Designing a minibinder for a WXG100 family protein

The target is a WXG100 family type VII secretion target from Bacillales.

Target sequence: MMDDKKISQYLNDIQNLSAAESELDTFIGSLREAQLKYRDSIEQLYSWKAGEAKERASQWSADFFLELSKKIHRLEDKRYDIIQTRKRLDSLMRAEINSGPKW

Starting binder sequence: MKAIIEAIKELLKLTRLFLKFIKKLKKGKGGDVGKLPENVKEANKSLLELAKALLRIAAKSSGDSEEVEEFEEEVEELEEEAEEEVE

All structures and outcomes here are computed predictions that have not been checked by experiment.

Trial 1. Changing glutamate 10 to aspartate, in the binder's first helix, is computed to be unfavorable. Glu10 lies against the target's Arg74, Leu75 and Lys78, a basic patch that suits an acid. With aspartate, the model cannot place the binder reliably. The charge is unchanged, so the longer reach of glutamate probably matters. The starting design remains the parent sequence.

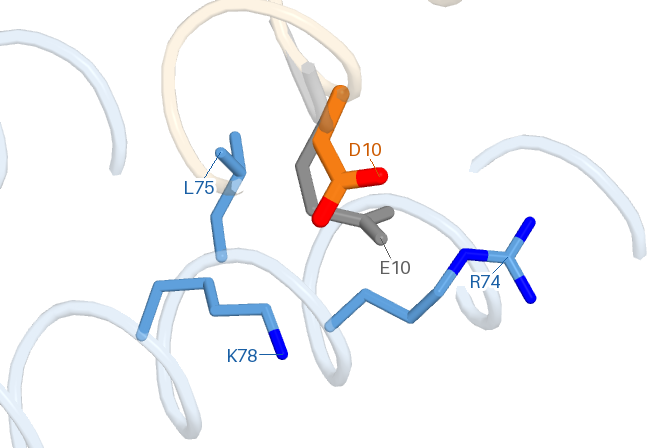
Glutamate 10 to aspartate near target Arg74, Leu75 and Lys78, with the old side chain in gray, the new one in orange and target residues in blue. The close-ups each come from a single predicted structure, whose polar contacts are dashed; the description keeps to bonds found in a majority of the models.

Trial 2. Substituting alanine 3 to proline has a large positive predicted effect. Ala3 touches the target's Ile82, and Pro3 keeps that contact while also reaching Thr85. Proline disrupts the middle of a helix but often fits its first turn, where the ring may add nonpolar surface at little structural cost. Pro3 joins the parent sequence.

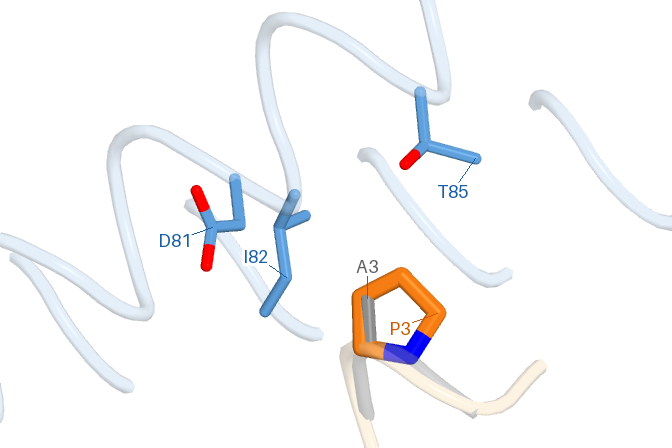
Alanine 3 to proline, with target Asp81, Ile82 and Thr85.

Trial 3. Phenylalanine 18 to tryptophan, together with leucine 54 to tyrosine, gives a much poorer predicted binder. In the parent sequence, Phe18 of the first helix nestles among the target's Leu31, Phe64 and Leu68, while Leu54 of the second covers its Ala20. The variant has no dependable modelled position. Both replacements are bulkier and could crowd these sites, but either might be responsible. Neither is kept.

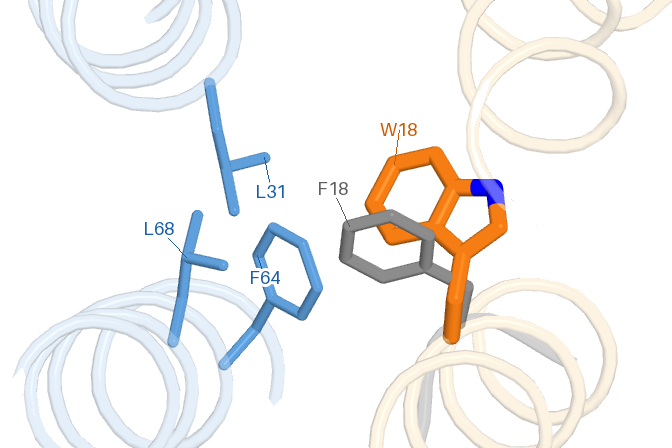
Phenylalanine 18 to tryptophan, with the variant laid onto the earlier design's pose beside target Leu31, Phe64 and Leu68.

Trial 4. Lysine 24 to glutamine, late in the first helix, is expected to enhance affinity. Lys24 rests against the target's Trp60. Gln24 does the same and adds a hydrogen bond to it, which plausibly outweighs the loss of contact between binder Leu11 and target Phe27. The substitution is carried forward.

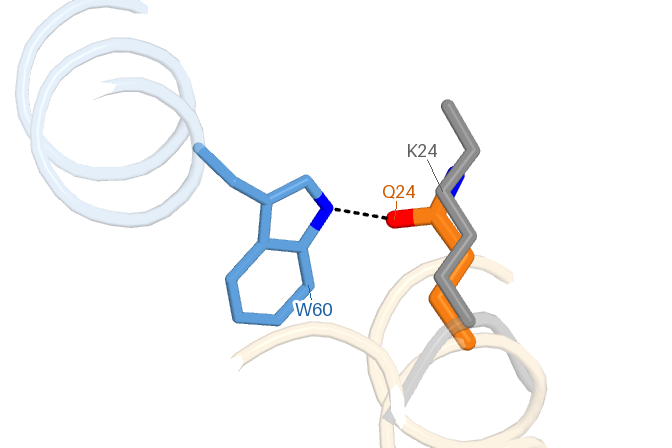
Lysine 24 to glutamine beside target Trp60.

Trial 5. The calculation disfavors aspartate 32 to proline, in the loop after the binder's first helix. Both residues only graze the target's Leu45 and Lys49. Elsewhere, binder Ser46 gains contact with target Phe27, while binder Lys29 leaves target Trp60. A stiffer loop may hold Lys29 less suitably, though the local contacts explain little. Asp32 stays.

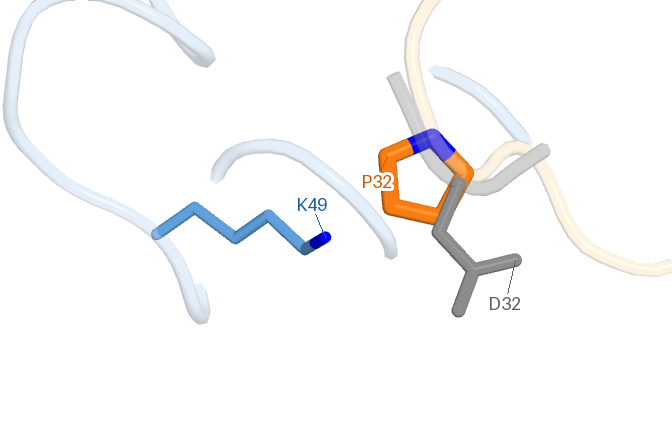
Aspartate 32 to proline near target Lys49.

Trial 6. Lysine 60 to leucine, at the end of the second helix, is computed to be strongly unfavorable. Lys60 makes a backbone hydrogen bond with the target's Asn12, whereas Leu60 merely brushes Asn12 and Asn16. A shorter, nonpolar side chain seems ill suited to these polar neighbors, and a new contact between binder Leu14 and target Leu31 does not compensate. The parent sequence is unchanged.

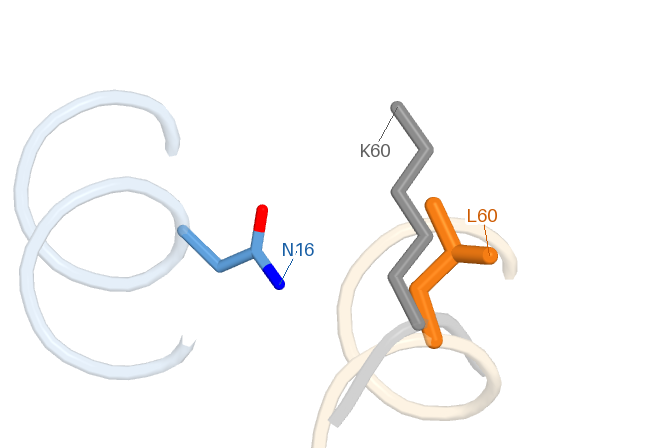
Lysine 60 to leucine beside target Asn16.

Trial 7. For alanine 7 to histidine combined with leucine 54 to alanine, the predicted effect is strongly negative. Ala7, in the first helix, sits at the edge of contact with the target's Leu24, Leu75, Lys78 and Ile82, and Leu54 lies over its Ala20. No trustworthy complex emerges for the variant. Histidine may be too large and alanine too small, but their effects cannot be separated. Both are dropped.

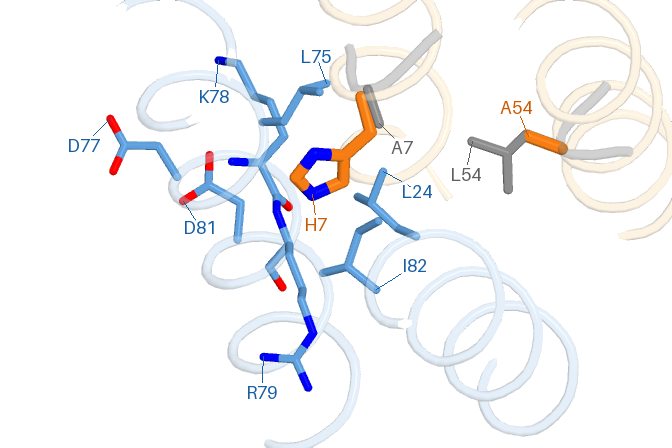
Alanine 7 to histidine with leucine 54 to alanine, laid onto the earlier design's pose, showing target residues including Leu24, Leu75, Lys78 and Ile82.

Trial 8. Phenylalanine 21 to valine, in the first helix, makes a poorer predicted binder. Phe21 spans an aromatic cluster formed by the target's Tyr38, Trp60 and Phe64. Val21 no longer reaches Tyr38, and binder Leu17 also loses Phe64. Binder Leu11, Leu36 and Asn39 pick up contacts with target Phe27, Ile42 and Tyr38 respectively, but these apparently cannot replace the broad ring. Phe21 is retained.

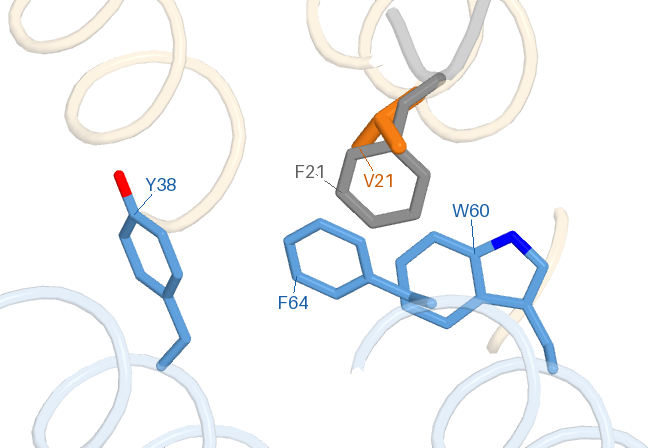
Phenylalanine 21 to valine among target Tyr38, Trp60 and Phe64.

Trial 9. Alanine 53 to serine and lysine 60 to arginine, both in the second helix, are together favored by the calculation. Ala53 has no consistent partner, while Ser53 forms a hydrogen bond with the target's Glu23. Arg60 preserves the backbone bond with target Asn12, and also lies along Asn16 and hydrogen bonds to it. Binder Leu50 gains target Leu24, and binder Lys13 is no longer near the like-charged target Arg74. Either substitution could supply the benefit, and both enter the parent sequence.

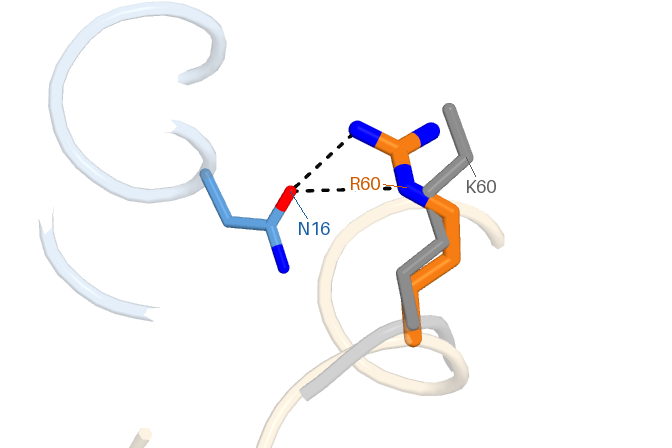
Lysine 60 to arginine beside target Asn16.

Trial 10. Leucine 11 to phenylalanine is expected to reduce affinity sharply. Leu11, in the first helix, fits against the target's Phe27 and Leu75, and with Phe11 the binder's placement becomes uncertain. Both residues are hydrophobic, which points to shape: a wide, rigid ring may not fit where a branched chain does. The leucine stays.

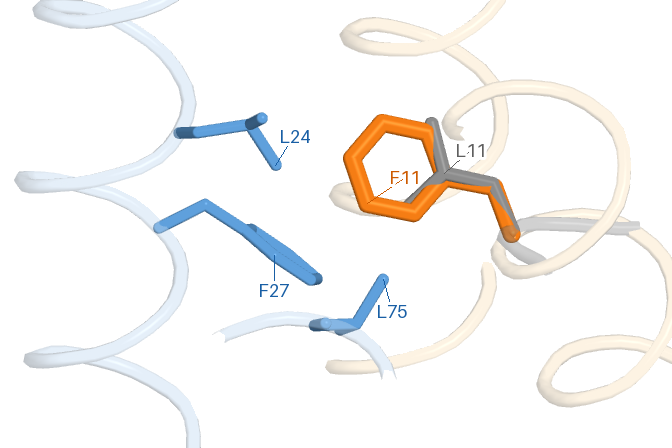
Leucine 11 to phenylalanine, with target Leu24, Phe27 and Leu75.

Trial 11. Alanine 7 to glutamate is heavily disfavored by the calculation. The light contacts of Ala7 with the target's Leu24, Leu75, Lys78 and Ile82 give way to a complex that cannot be modelled with confidence. Although Lys78 could offer a complementary charge, the surroundings are mostly hydrophobic and probably cramped. A residue that makes little contact may still be valuable for being small. Ala7 remains.

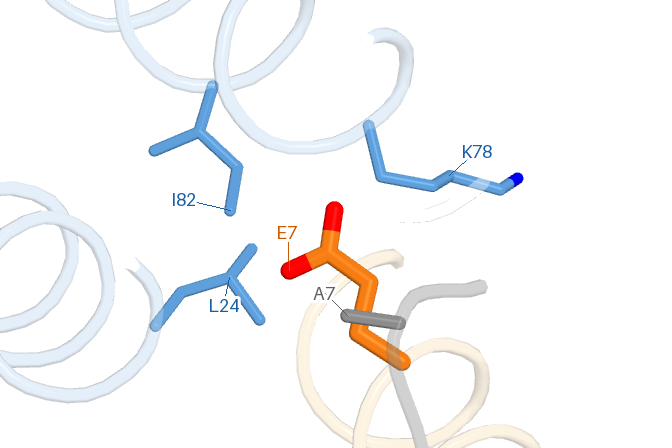
Alanine 7 to glutamate, with target Leu24, Lys78 and Ile82.

Trial 12. Pairing aspartate 32 to proline with valine 33 to alanine has a negative predicted effect. In the binder's loop, Pro32 trades a faint contact with target Leu45 for a firmer one with Ile42, while Ala33 loses valine's light touch on Ile42, Leu45 and Tyr46. Binder Lys29 leaves target Trp60, Gly30 loses its backbone hydrogen bond with Tyr46, and Leu50 parts from Leu24. The echo of trial 5 suggests that proline unsettles the loop, though alanine may contribute. The pair is discarded.

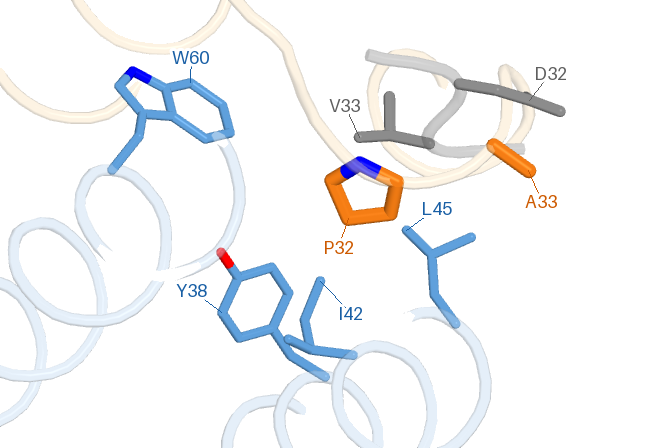
Aspartate 32 to proline and valine 33 to alanine, with the old binder laid onto the new pose near target Tyr38, Ile42, Leu45 and Trp60.

Trial 13. Lysine 13 to glutamate plus glycine 28 to leucine is computed to be unfavorable. Position 13, in the first helix, only skims the target's Lys71 with either charge. In the loop, Leu28 reaches target Trp48 and Trp60 where glycine had no regular contact, and binder Leu14 gains Leu31. However, binder Gln24 loses its hydrogen bond to Trp60, Lys29 slips off that residue, and Gly30 loses its bond to Tyr46. The loop may need glycine's flexibility, but neither substitution is tested alone. The parent sequence stands.

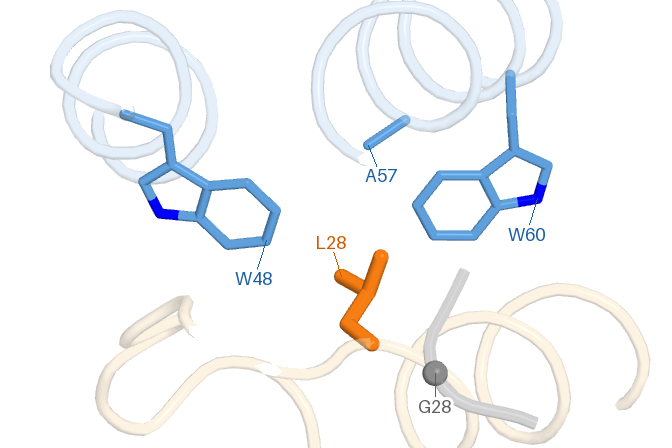
Glycine 28 to leucine, with target Trp48, Ala57 and Trp60.

Trial 14. Methionine 1 to valine, along with lysine 29 to leucine, yields a far poorer predicted binder. At the binder's tip, Met1 lies against the target's Asp13 and Leu17, while the shorter Val1 only grazes Leu17. In the loop, Leu29 meets target Ala53 and Ala57 instead of Trp60. Binder Leu25 also leaves Trp60, Gln24 loses its hydrogen bond there, and Phe21 loses Tyr38, although Leu14, Phe21 and Leu36 gain other contacts. Both ends of the interface are disturbed, so the cause is ambiguous. Neither substitution is adopted.

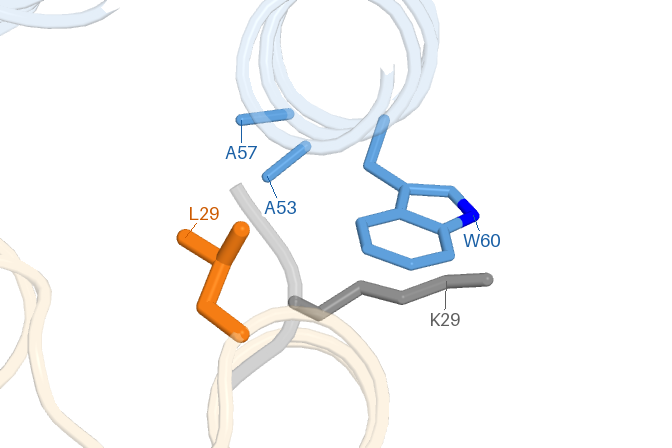
Lysine 29 to leucine, with target Ala53, Ala57 and Trp60.

Trial 15. Alanine 7 to tryptophan with leucine 14 to glutamine is expected to reduce affinity greatly. In the parent sequence, Ala7 tucks near the target's Leu24, Leu75, Lys78 and Ile82, and Leu14, further along the same helix, leans on its Lys71. The model finds no reliable arrangement for the variant. Crowding at position 7 would fit the histidine and glutamate results, but losing a hydrophobic leucine could also matter. Both are set aside.

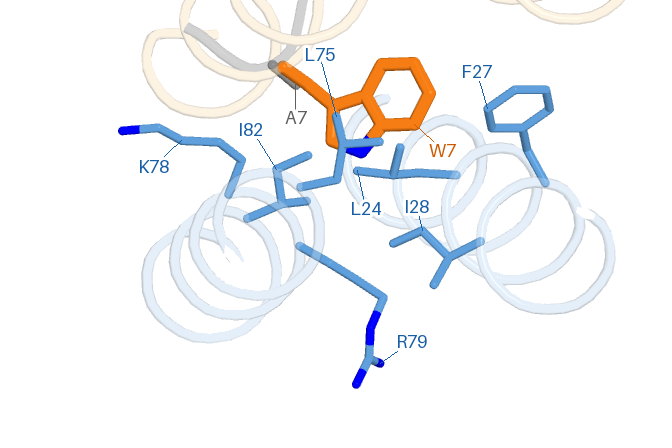
Alanine 7 to tryptophan, laid onto the earlier design's pose, with target residues including Leu24, Phe27, Leu75, Lys78 and Ile82.

Trial 16. The predicted effect of isoleucine 57 to valine, in the second helix, is strongly negative. Ile57 covers the target's Asn16, Ala19 and Ala20, but Val57 reaches only Asn16. Binder Leu50 also loses target Leu24, and Ser62 loses a backbone hydrogen bond with Asp13, while Glu10 gains Leu75 and Leu36 gains Ile42. Isoleucine's extra carbon probably fills space above the small alanines and helps seat the helix. Ile57 is kept.

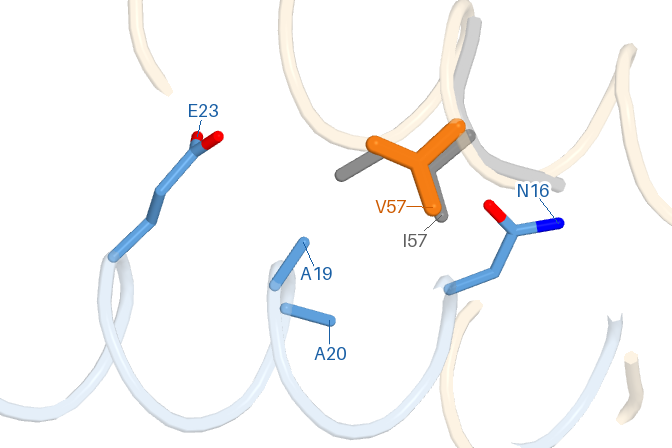
Isoleucine 57 to valine, with target Asn16, Ala19, Ala20 and Glu23.

The best design is the one from trial 9, carrying Pro3, Gln24, Ser53 and Arg60. It is a much better predicted binder than the starting design, and its interface is modelled with confidence.

Final binder sequence: MKPIIEAIKELLKLTRLFLKFIKQLKKGKGGDVGKLPENVKEANKSLLELAKSLLRIAARSSGDSEEVEEFEEEVEELEEEAEEEVE

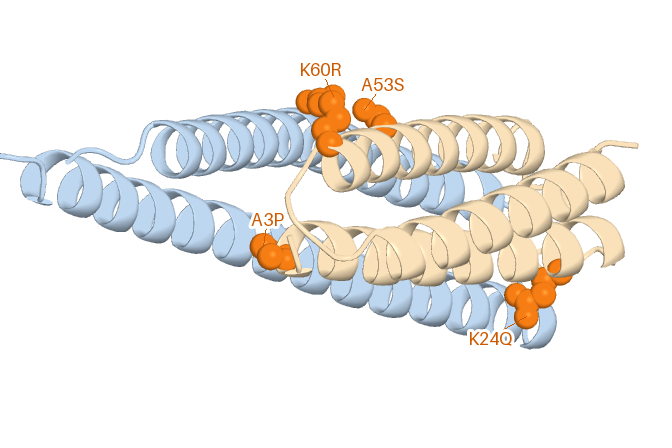
The final complex, with the target in pale blue, the binder in pale orange and side chains that differ from the start as orange spheres.

Against this target, the predictions favor a closely fitted hydrophobic core. On the binder's first helix, that means leucine at 11 against target Phe27 and Leu75, phenylalanine at 18 among Leu31, Phe64 and Leu68, and phenylalanine at 21 across Tyr38, Trp60 and Phe64. Proline suits position 3 beside target Ile82 and Thr85, and position 7 appears to need something as small as alanine. On the second helix, isoleucine at 57 covers target Ala19 and Ala20, supported by Leu47, Leu50 and Leu54. The evidence for binder Phe18 and Leu54 is less direct, since they change only in paired substitutions.

Around that core, the calculations favor polar side chains that can reach their partners: glutamate at 10 by target Arg74 and Lys78, glutamine at 24 by Trp60, and, as a pair, serine at 53 and arginine at 60 by Glu23 and Asn16. They argue against bulk or charge at binder position 7, a phenylalanine ring at 11, shorter side chains at 10, 21 or 57, leucine at 60, and loop changes such as proline at 32 that cost contact with the target's Trp60.